Designing a minibinder against 6-pyruvoyl tetrahydropterin synthase

The target is 6-pyruvoyl tetrahydropterin synthase from a marine sediment metagenome.

Target sequence: MLTVRTQIEAPGYHYWPAVSGESFLGNLHRHMFTFSAELRVDGVDREVEFFALQDQMRAILAHPSTPFNGLLLPRVGVAMSCEALAQTMGELLGQFGYSVASCSVSEDGESEGIWYNDDNGKA

Starting binder sequence: PTLTKEEALAKLRELRERLEEIRANIPRGEGIEEILEIGYEALEVLKEVGPEETLRYVEVFLLLRQFPRSVPATQMINIVKNMERAVAAQ

Co-folded model of the target and the binder:
Amino acid sequence: MLTVRTQIEAPGYHYWPAVSGESFLGNLHRHMFTFSAELRVDGVDREVEFFALQDQMRAILAHPSTPFNGLLLPRVGVAMSCEALAQTMGELLGQFGYSVASCSVSEDGESEGIWYNDDNGKA
Amino acid sequence: PTLTKEEALAKLRELRERLEEIRANIPRGEGIEEILEIGYEALEVLKEVGPEETLRYVEVFLLLRQFPRSVPATQMINIVKNMERAVAAQ
């Protein structure tokens, strides 16, 4: 099985669930997120165009109808874990017609959440 | 609805088969406009049958049109297969 992998970085806003009565704004933190996608390919020669995939991933992050729209907006933020972000991106890339093997998200180059696609594109 | 489930599945299958012919016979990076037109035909079939998922696919096609160079036949084939699954699951 052949796969190709690419990634994008996006600054974003993440908040922790309220702790000890802290306000939503007091828990809002800025991070650099790295979204990585691993895609299955049938051929050996550039079946996936990496610049186009990266642009589509960025458009998904910014589009107001996706769960990520608040991720990029200061004072909104999202409470999604890295693994939830990875699952959401992987599922959306599948709706865009990519054969997704896995998707991962890290915060500030540290902790990584990974989603593996269990469907495997079965017939 | 103006289409039965079986009629919609047959139309989607025909459209997917047209995409498979493009993939087999037309060099990669060509035929992008025809690929998108077949995708829009499939979207119209989906609109007649499966309203819940349709809004997501409308947004997918809006985004795909912004980047037409990025829509090879394989990508559209997979989208139509997903539409077939959505119709079949109703």
């Amino acid at each position: 099985m052949l796969t190709v992998r690419t990634q994008i970085e996006a600054p974003g806003y993440h908040y922790w669930p309220a702790v000890s009565g802290e306000s939503f704004l007091g828990n809002l933190h800025r991070h650099m997120f790295t979204f990585s996608a691993e895609l299955r390919v049938d051929g050996v020669d550039r079946e996936v165009e990496f610049f186009a995939l990266q642009d589509q991933m960025r458009a998904i992050l910014a589009h107001p109808s996706t769960p990520f729209n608040g991720l990029l907006l200061p004072r909104v933020g999202v409470a999604m874990s890295c693994e939830a972000l990875a699952q959401t991106m992987g599922e959306l890339l599948g709706q865009f017609g990519y054969s997704v093997a896995s998707c991962s998200v890290s915060e500030d180059g540290e902790s990584e959440g990974i989603w593996y696609n269990d469907d495997n594109g079965k017939a | 609805p103006t289409l039965t489930k079986e009629e919609a599945l047959a139309k989607l299958r025909e459209l997917r088969e047209r995409l498979e012919e493009i993939r087999a016979n037309i060099p990669r990076g060509e035929g992008i406009e025809e690929i998108l037109e077949i995708g829009y035909e499939a979207l119209e079939v989906l609109k007649e049958v499966g309203p819940e998922e349709t809004l997501r696919y409308v947004e997918v096609f809006l985004l795909l049109r912004q980047f037409p160079r990025s829509v090879p036949a394989t990508q559209m084939i997979n989208i139509v297969k997903n539409m077939e699954r959505a119709v079949a699951a109703q």

Every structure and binding outcome here is a computed prediction, not a measurement.

1. Binder Arg85, in helix 4, only grazes target Lys122. What does R85E do to the parent, meaning the best design so far? Prediction: the change is neutral, and the starting design remains the parent. Glutamate makes no lasting contact despite the nearby positive charge, so this position probably lies outside the working interface.

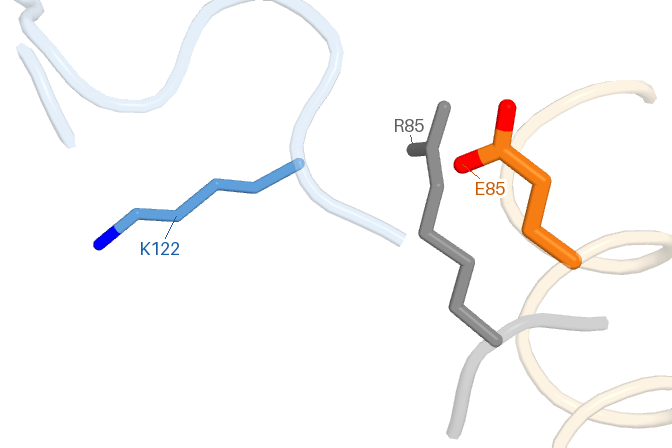
R85E near target Lys122, with the old side chain gray, the new one orange and target residues blue. Here and below, any dashes link polar atoms that lie close in one sampled model; only those that persist from model to model count as bonds in the text.

2. Binder Tyr57, in helix 3, brushes target Gln95. How does Y57N fare? Prediction: computed binding holds level, and the parent stays. Asparagine rests against Gln95 and the binder shifts, bringing its Phe61 onto target Phe96. Meanwhile binder Arg28, Arg56 and Phe67 lose their respective contacts with target Arg46, Gln95 and Asp55. Gains and losses may roughly cancel.

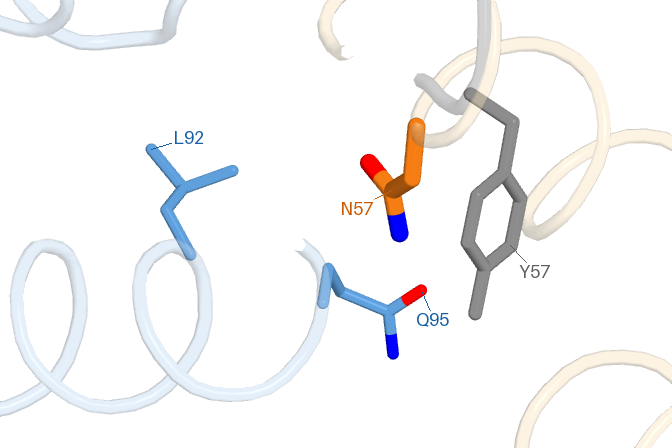
Y57N with target Leu92 and Gln95, the old binder overlaid on the new pose.

3. Binder Leu64, also in helix 3, lies against target Phe96. What follows from L64A? Prediction: computed binding goes down, and no reliable bound arrangement emerges. Alanine is probably too short to cover the aromatic ring as leucine does. Leu64 is kept.

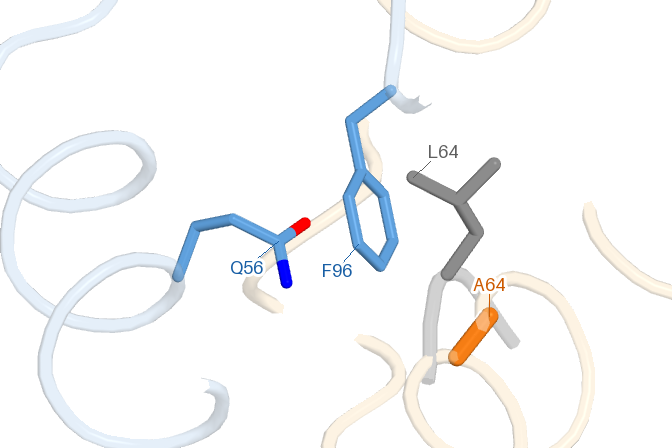
L64A with target Gln56 and Phe96.

4. Ser70, in a binder loop, touches target Ala52 and hydrogen-bonds to target Gln56. What is the effect of S70L? Prediction: the change is deleterious, leaving the binder's placement uncertain. Leucine has no hydroxyl to offer and may be too bulky so close to the target helix. Serine stays.

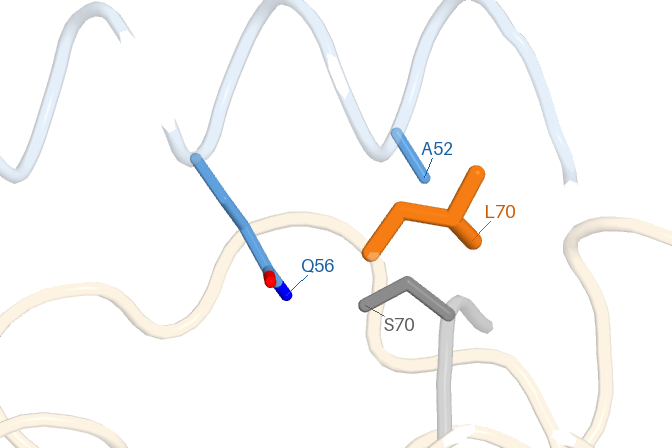
S70L with target Ala52 and Gln56.

5. Binder Gln75, in helix 4, hydrogen-bonds to the backbone of target Phe96 and contacts target Gly97 and Tyr98. What happens with Q75Y? Prediction: the design binds worse and is set aside. Its docking is uncertain, but a rigid ring probably cannot place a hydrogen-bonding group where the flexible glutamine puts its amide.

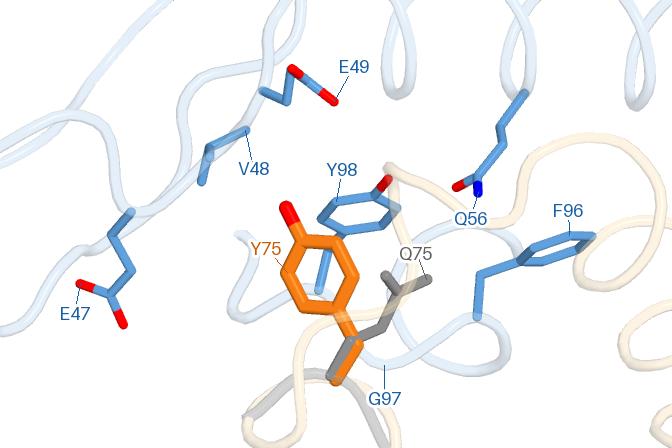
Q75Y overlaid on the parent's pose, with target residues including Gln56, Phe96, Gly97 and Tyr98.

6. Arg69, in a binder loop, forms a salt bridge with target Asp55. Where does R69N leave binding? Prediction: computed binding goes down, with no dependable model of the complex. Asparagine is shorter and uncharged, so loss of the ion pair is a plausible cause. The parent keeps arginine.

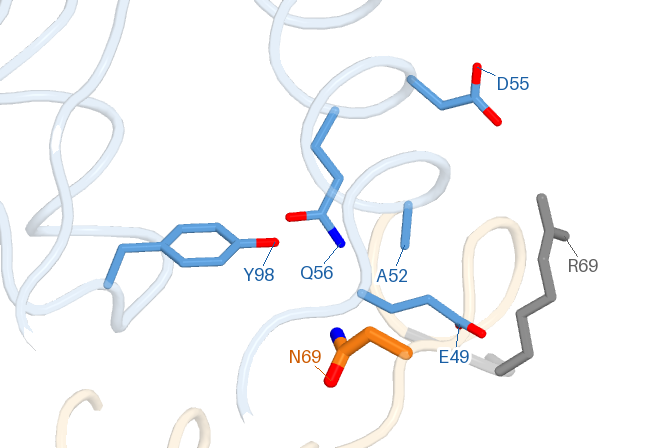
R69N overlaid on the parent's pose, with target Glu49, Ala52, Asp55, Gln56 and Tyr98.

7. Arg28, in an earlier binder loop, hydrogen-bonds to the backbone of target Arg46. What does R28H do? Prediction: the change is deleterious and is dropped. The bound position becomes unclear. This target loop carries Asp45, Glu47 and Glu49, which may suit a long, positive side chain better than a short, mostly neutral histidine.

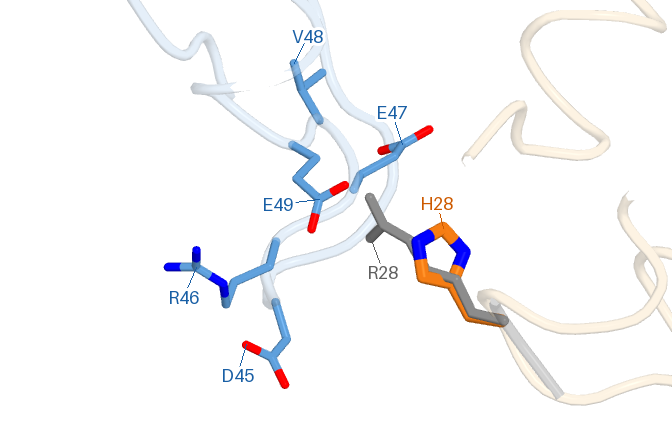
R28H overlaid on the parent's pose, with the target loop from Asp45 to Glu49.

8. Binder Val60, in helix 3, sits against target Phe96. How does the design respond to V60G? Prediction: it binds worse and finds no convincing placement. Glycine removes the nonpolar side chain and also tends to destabilize helices, and either effect could be responsible. Valine remains.

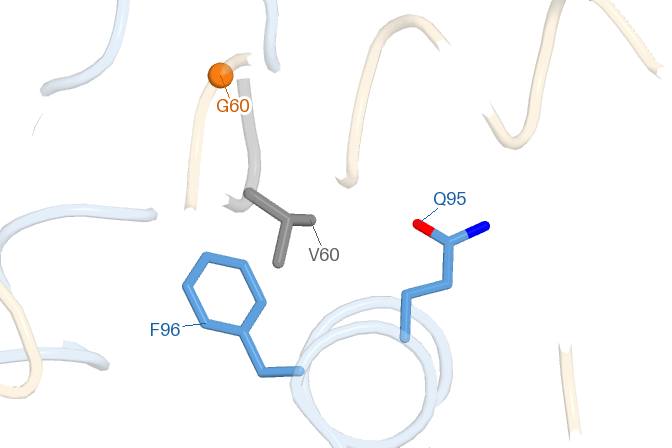
V60G overlaid on the parent's pose, with target Gln95 and Phe96.

9. Ile32, in a binder loop, has no lasting contact with the target. What comes of I32A? Prediction: computed binding goes up, and this design becomes the parent. Alanine makes no steady contact either, but nearby binder Arg28 gains a salt bridge with target Glu49. The effect seems indirect, perhaps because the smaller side chain lets the loop settle differently.

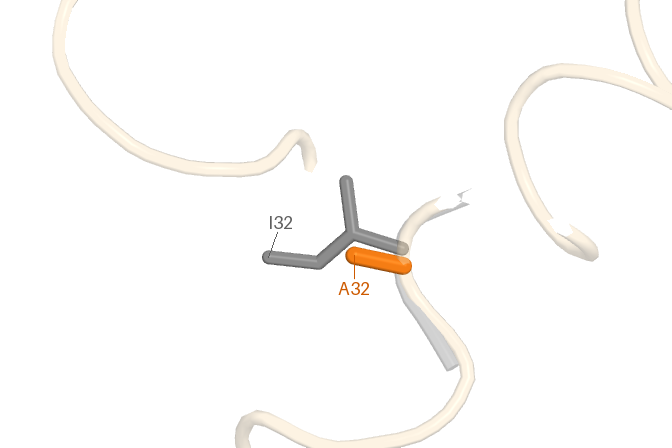
I32A, the old binder overlaid on the new pose, with no target residue near enough to draw.

10. Binder Leu63, in helix 3, contacts target His63 and Phe96. What does L63V bring? Prediction: the design binds far better and takes over as parent, carrying I32A with it. Valine keeps those contacts and adds target Ala59. Binder Leu64 now reaches target Gln56, and binder Pro72 meets target Ala52, although the salt bridge from binder Arg28 to target Glu49 disappears. A more compact nonpolar side chain may let the helices sit closer together.

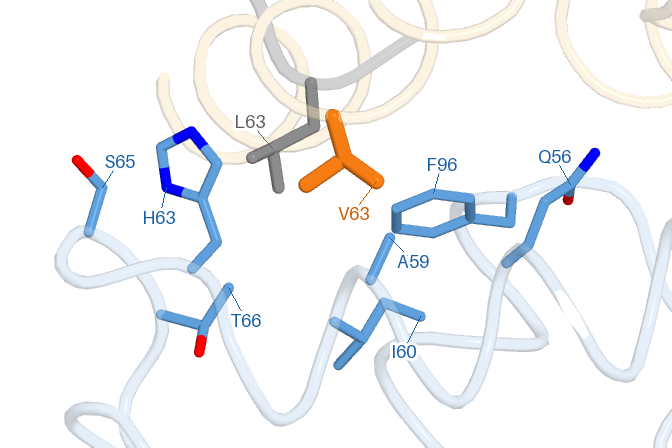
L63V with target residues including Gln56, Ala59, Ile60, His63 and Phe96.

11. In this parent, binder Arg28 forms a salt bridge with target Asp45 and lies against target Arg46, close to its like charge. What is the result of R28E? Prediction: computed binding goes down sharply, so arginine stays. Glutamate pairs with Arg46, but the bridge to Asp45 is gone. The loop's overall acidity probably matters more than its lone arginine, which would also fit the histidine result.

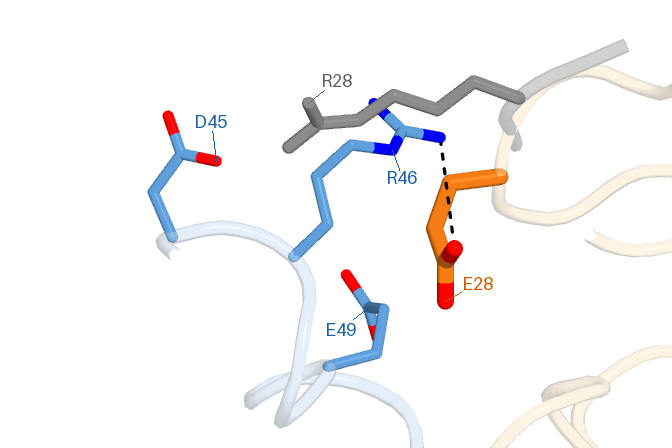
R28E with target Asp45, Arg46 and Glu49.

12. Phe67, in a binder loop, covers target Asp55, Gln56 and Ala59. How does F67H compare? Prediction: the change is deleterious and is not kept. Histidine retains only Ala59. Binder Arg28 regains its bridge to target Glu49, and binder Ser70 touches target Ala52 and makes a backbone hydrogen bond with target Gln56. These gains apparently cannot replace the broader, less polar phenyl ring.

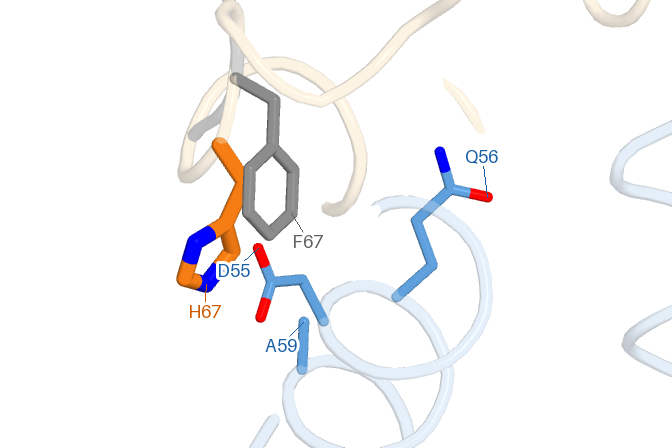
F67H with target Asp55, Gln56 and Ala59.

13. Binder Asn78, in helix 4, nestles against target Gly97 and hydrogen-bonds to its backbone. What happens with N78F? Prediction: the design binds far worse, with no trustworthy docking, and is discarded. Glycine leaves its backbone accessible to a small amide, whereas a phenyl ring cannot supply that hydrogen bond and may crowd the loop.

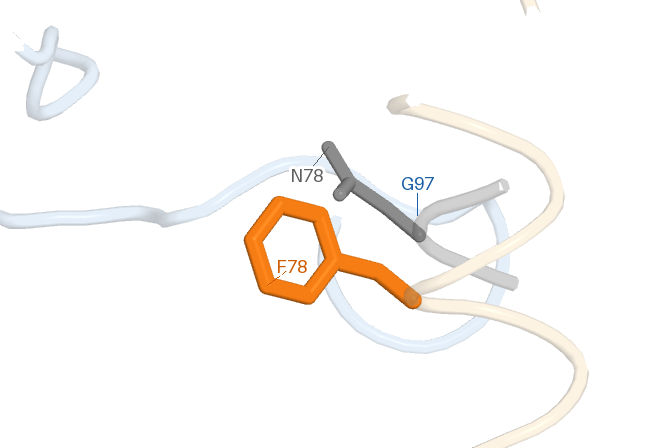
N78F with target Gly97.

14. Binder Gln75 now hydrogen-bonds to target Gln56, Tyr98 and the Phe96 backbone, while also leaning on Tyr98. What does Q75N do? Prediction: computed binding goes down steeply, and the complex is no longer well defined. Asparagine has the same amide on a chain one carbon shorter. Taken with the tyrosine result, this suggests that the site needs an amide at just the right reach. Glutamine stays.

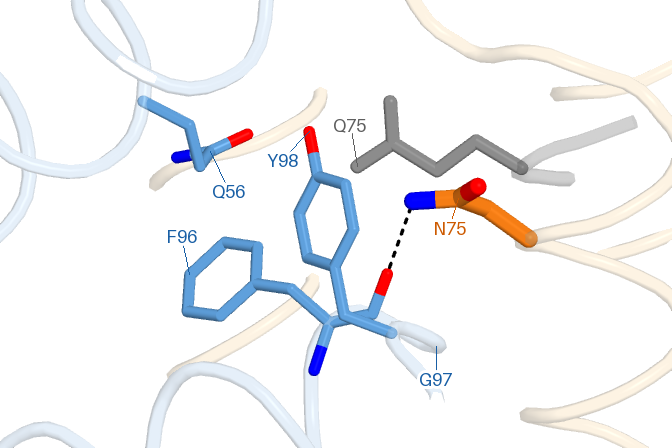
Q75N with target Gln56, Phe96, Gly97 and Tyr98.

15. Binder Lys47, in helix 2, makes no steady target contact. What is the effect of K47E? Prediction: the change is neutral, and the parent stands. Glutamate also stays clear of the target, which probably explains why reversing the charge matters so little here.

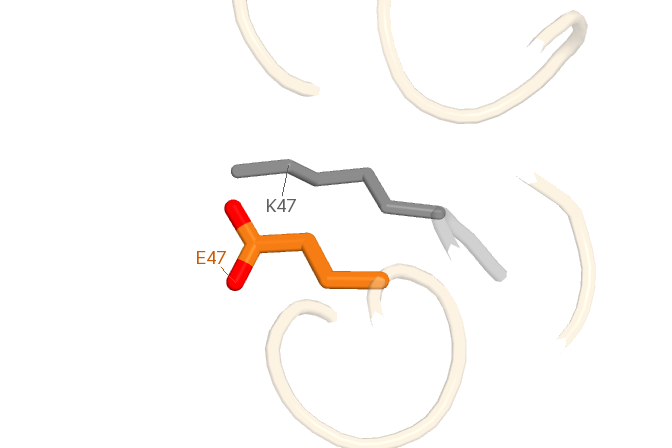
K47E, with no target residue near enough to draw.

16. Binder Tyr57 still only skims target Gln95. How does Y57T turn out? Prediction: it is strongly deleterious, and tyrosine is retained. Threonine skims Gln95 too, but the binder shifts. Its Phe61 meets target Phe96 and its Gln75 meets target Gly97, while its Val60 leaves target Gln95 and its Val63 leaves target Ala59 and Phe96. Both replacements at position 57 move the binder, so tyrosine may help set its seating. The shift may cost more here than with asparagine because it undoes the Val63 contacts, though the two parents differ.

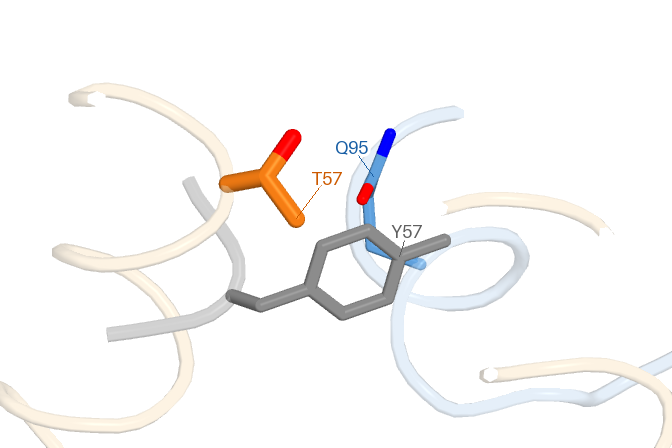
Y57T with target Gln95.

17. Binder Ile79, in helix 4, presses against target Phe96. What follows from I79M? Prediction: computed binding is essentially unchanged, so the parent keeps isoleucine. Methionine touches the same ring, suggesting that this position accepts nonpolar side chains of more than one shape.

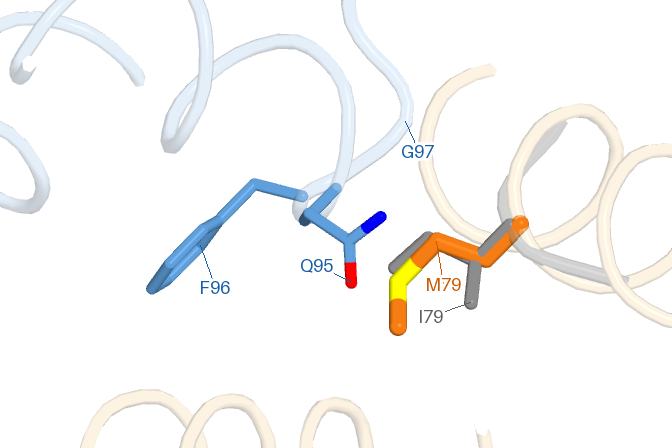
I79M with target Gln95, Phe96 and Gly97.

18. Binder Glu59, in helix 3, touches target Thr66 and hydrogen-bonds to its backbone. What does E59M do? Prediction: the change is beneficial, giving a new parent. Methionine gives up the hydrogen bond but stays against Thr66 and also contacts target Ser65, Leu92 and Phe96. Its flexible, uncharged side chain probably extends the nonpolar patch around Phe96, where burying a carboxylate would be costly.

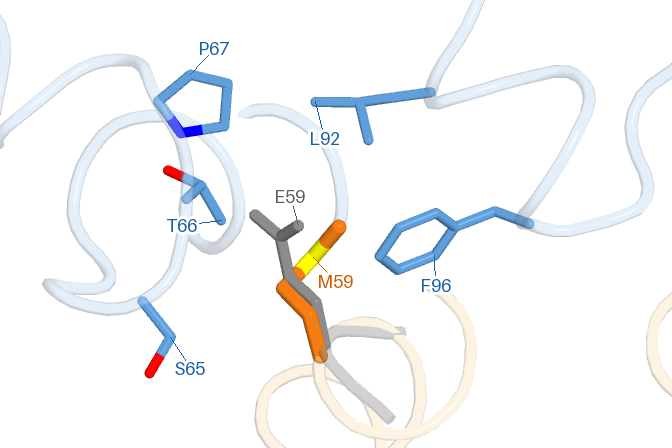
E59M with target Ser65, Thr66, Pro67, Leu92 and Phe96.

The best design overall carries I32A/E59M/L63V. It is predicted to bind far better than the start, with a confidently modelled interface.

Final binder sequence: PTLTKEEALAKLRELRERLEEIRANIPRGEGAEEILEIGYEALEVLKEVGPEETLRYVMVFLVLRQFPRSVPATQMINIVKNMERAVAAQ

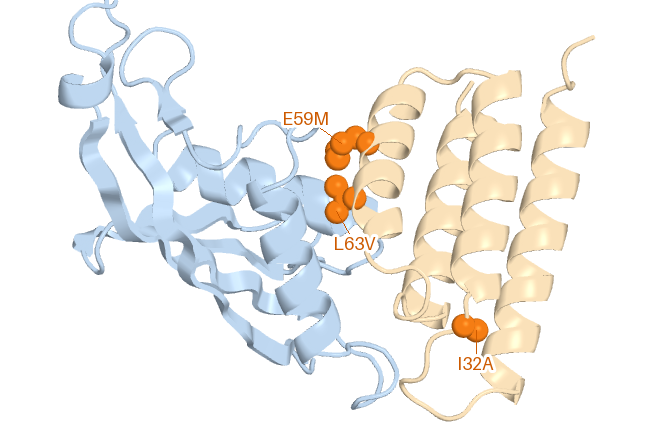
The whole final complex, with the target pale blue, the binder pale orange and side chains that differ from the start as orange spheres.

What does this target want from a binder? The predictions favor a nonpolar cluster around target Phe96, supplied by binder Met59, Val60, Val63, Leu64 and Ile79. Fit appears to matter more than bulk: valine beats leucine at 63, yet trimming 60 to glycine or 64 to alanine lowers computed binding. Methionine suits 59 and is tolerated at 79. Alongside this cluster, binder position 67 prefers phenylalanine to histidine against the target helix from Asp55 to Ala59.

At the edge of that patch, the predictions favor amides placed to meet the target's backbone: binder Gln75 at Phe96 and binder Asn78 at Gly97. Binder Asn82 similarly bonds to target Gly94, though it is untested. Avoid aromatic rings at 75 and 78, and avoid shortening 75.

Farther out, the predictions favor arginine at binder position 28, beside the acidic target loop, and alanine over isoleucine at 32. Binder Tyr57 is safest left alone, since replacing it shifts the modelled pose. Binder Arg69 and Ser70 outperform their replacements in the starting design, although neither is a steady contact in the final one. Reversing charges away from the interface, at binder positions 47 and 85, brings no predicted gain.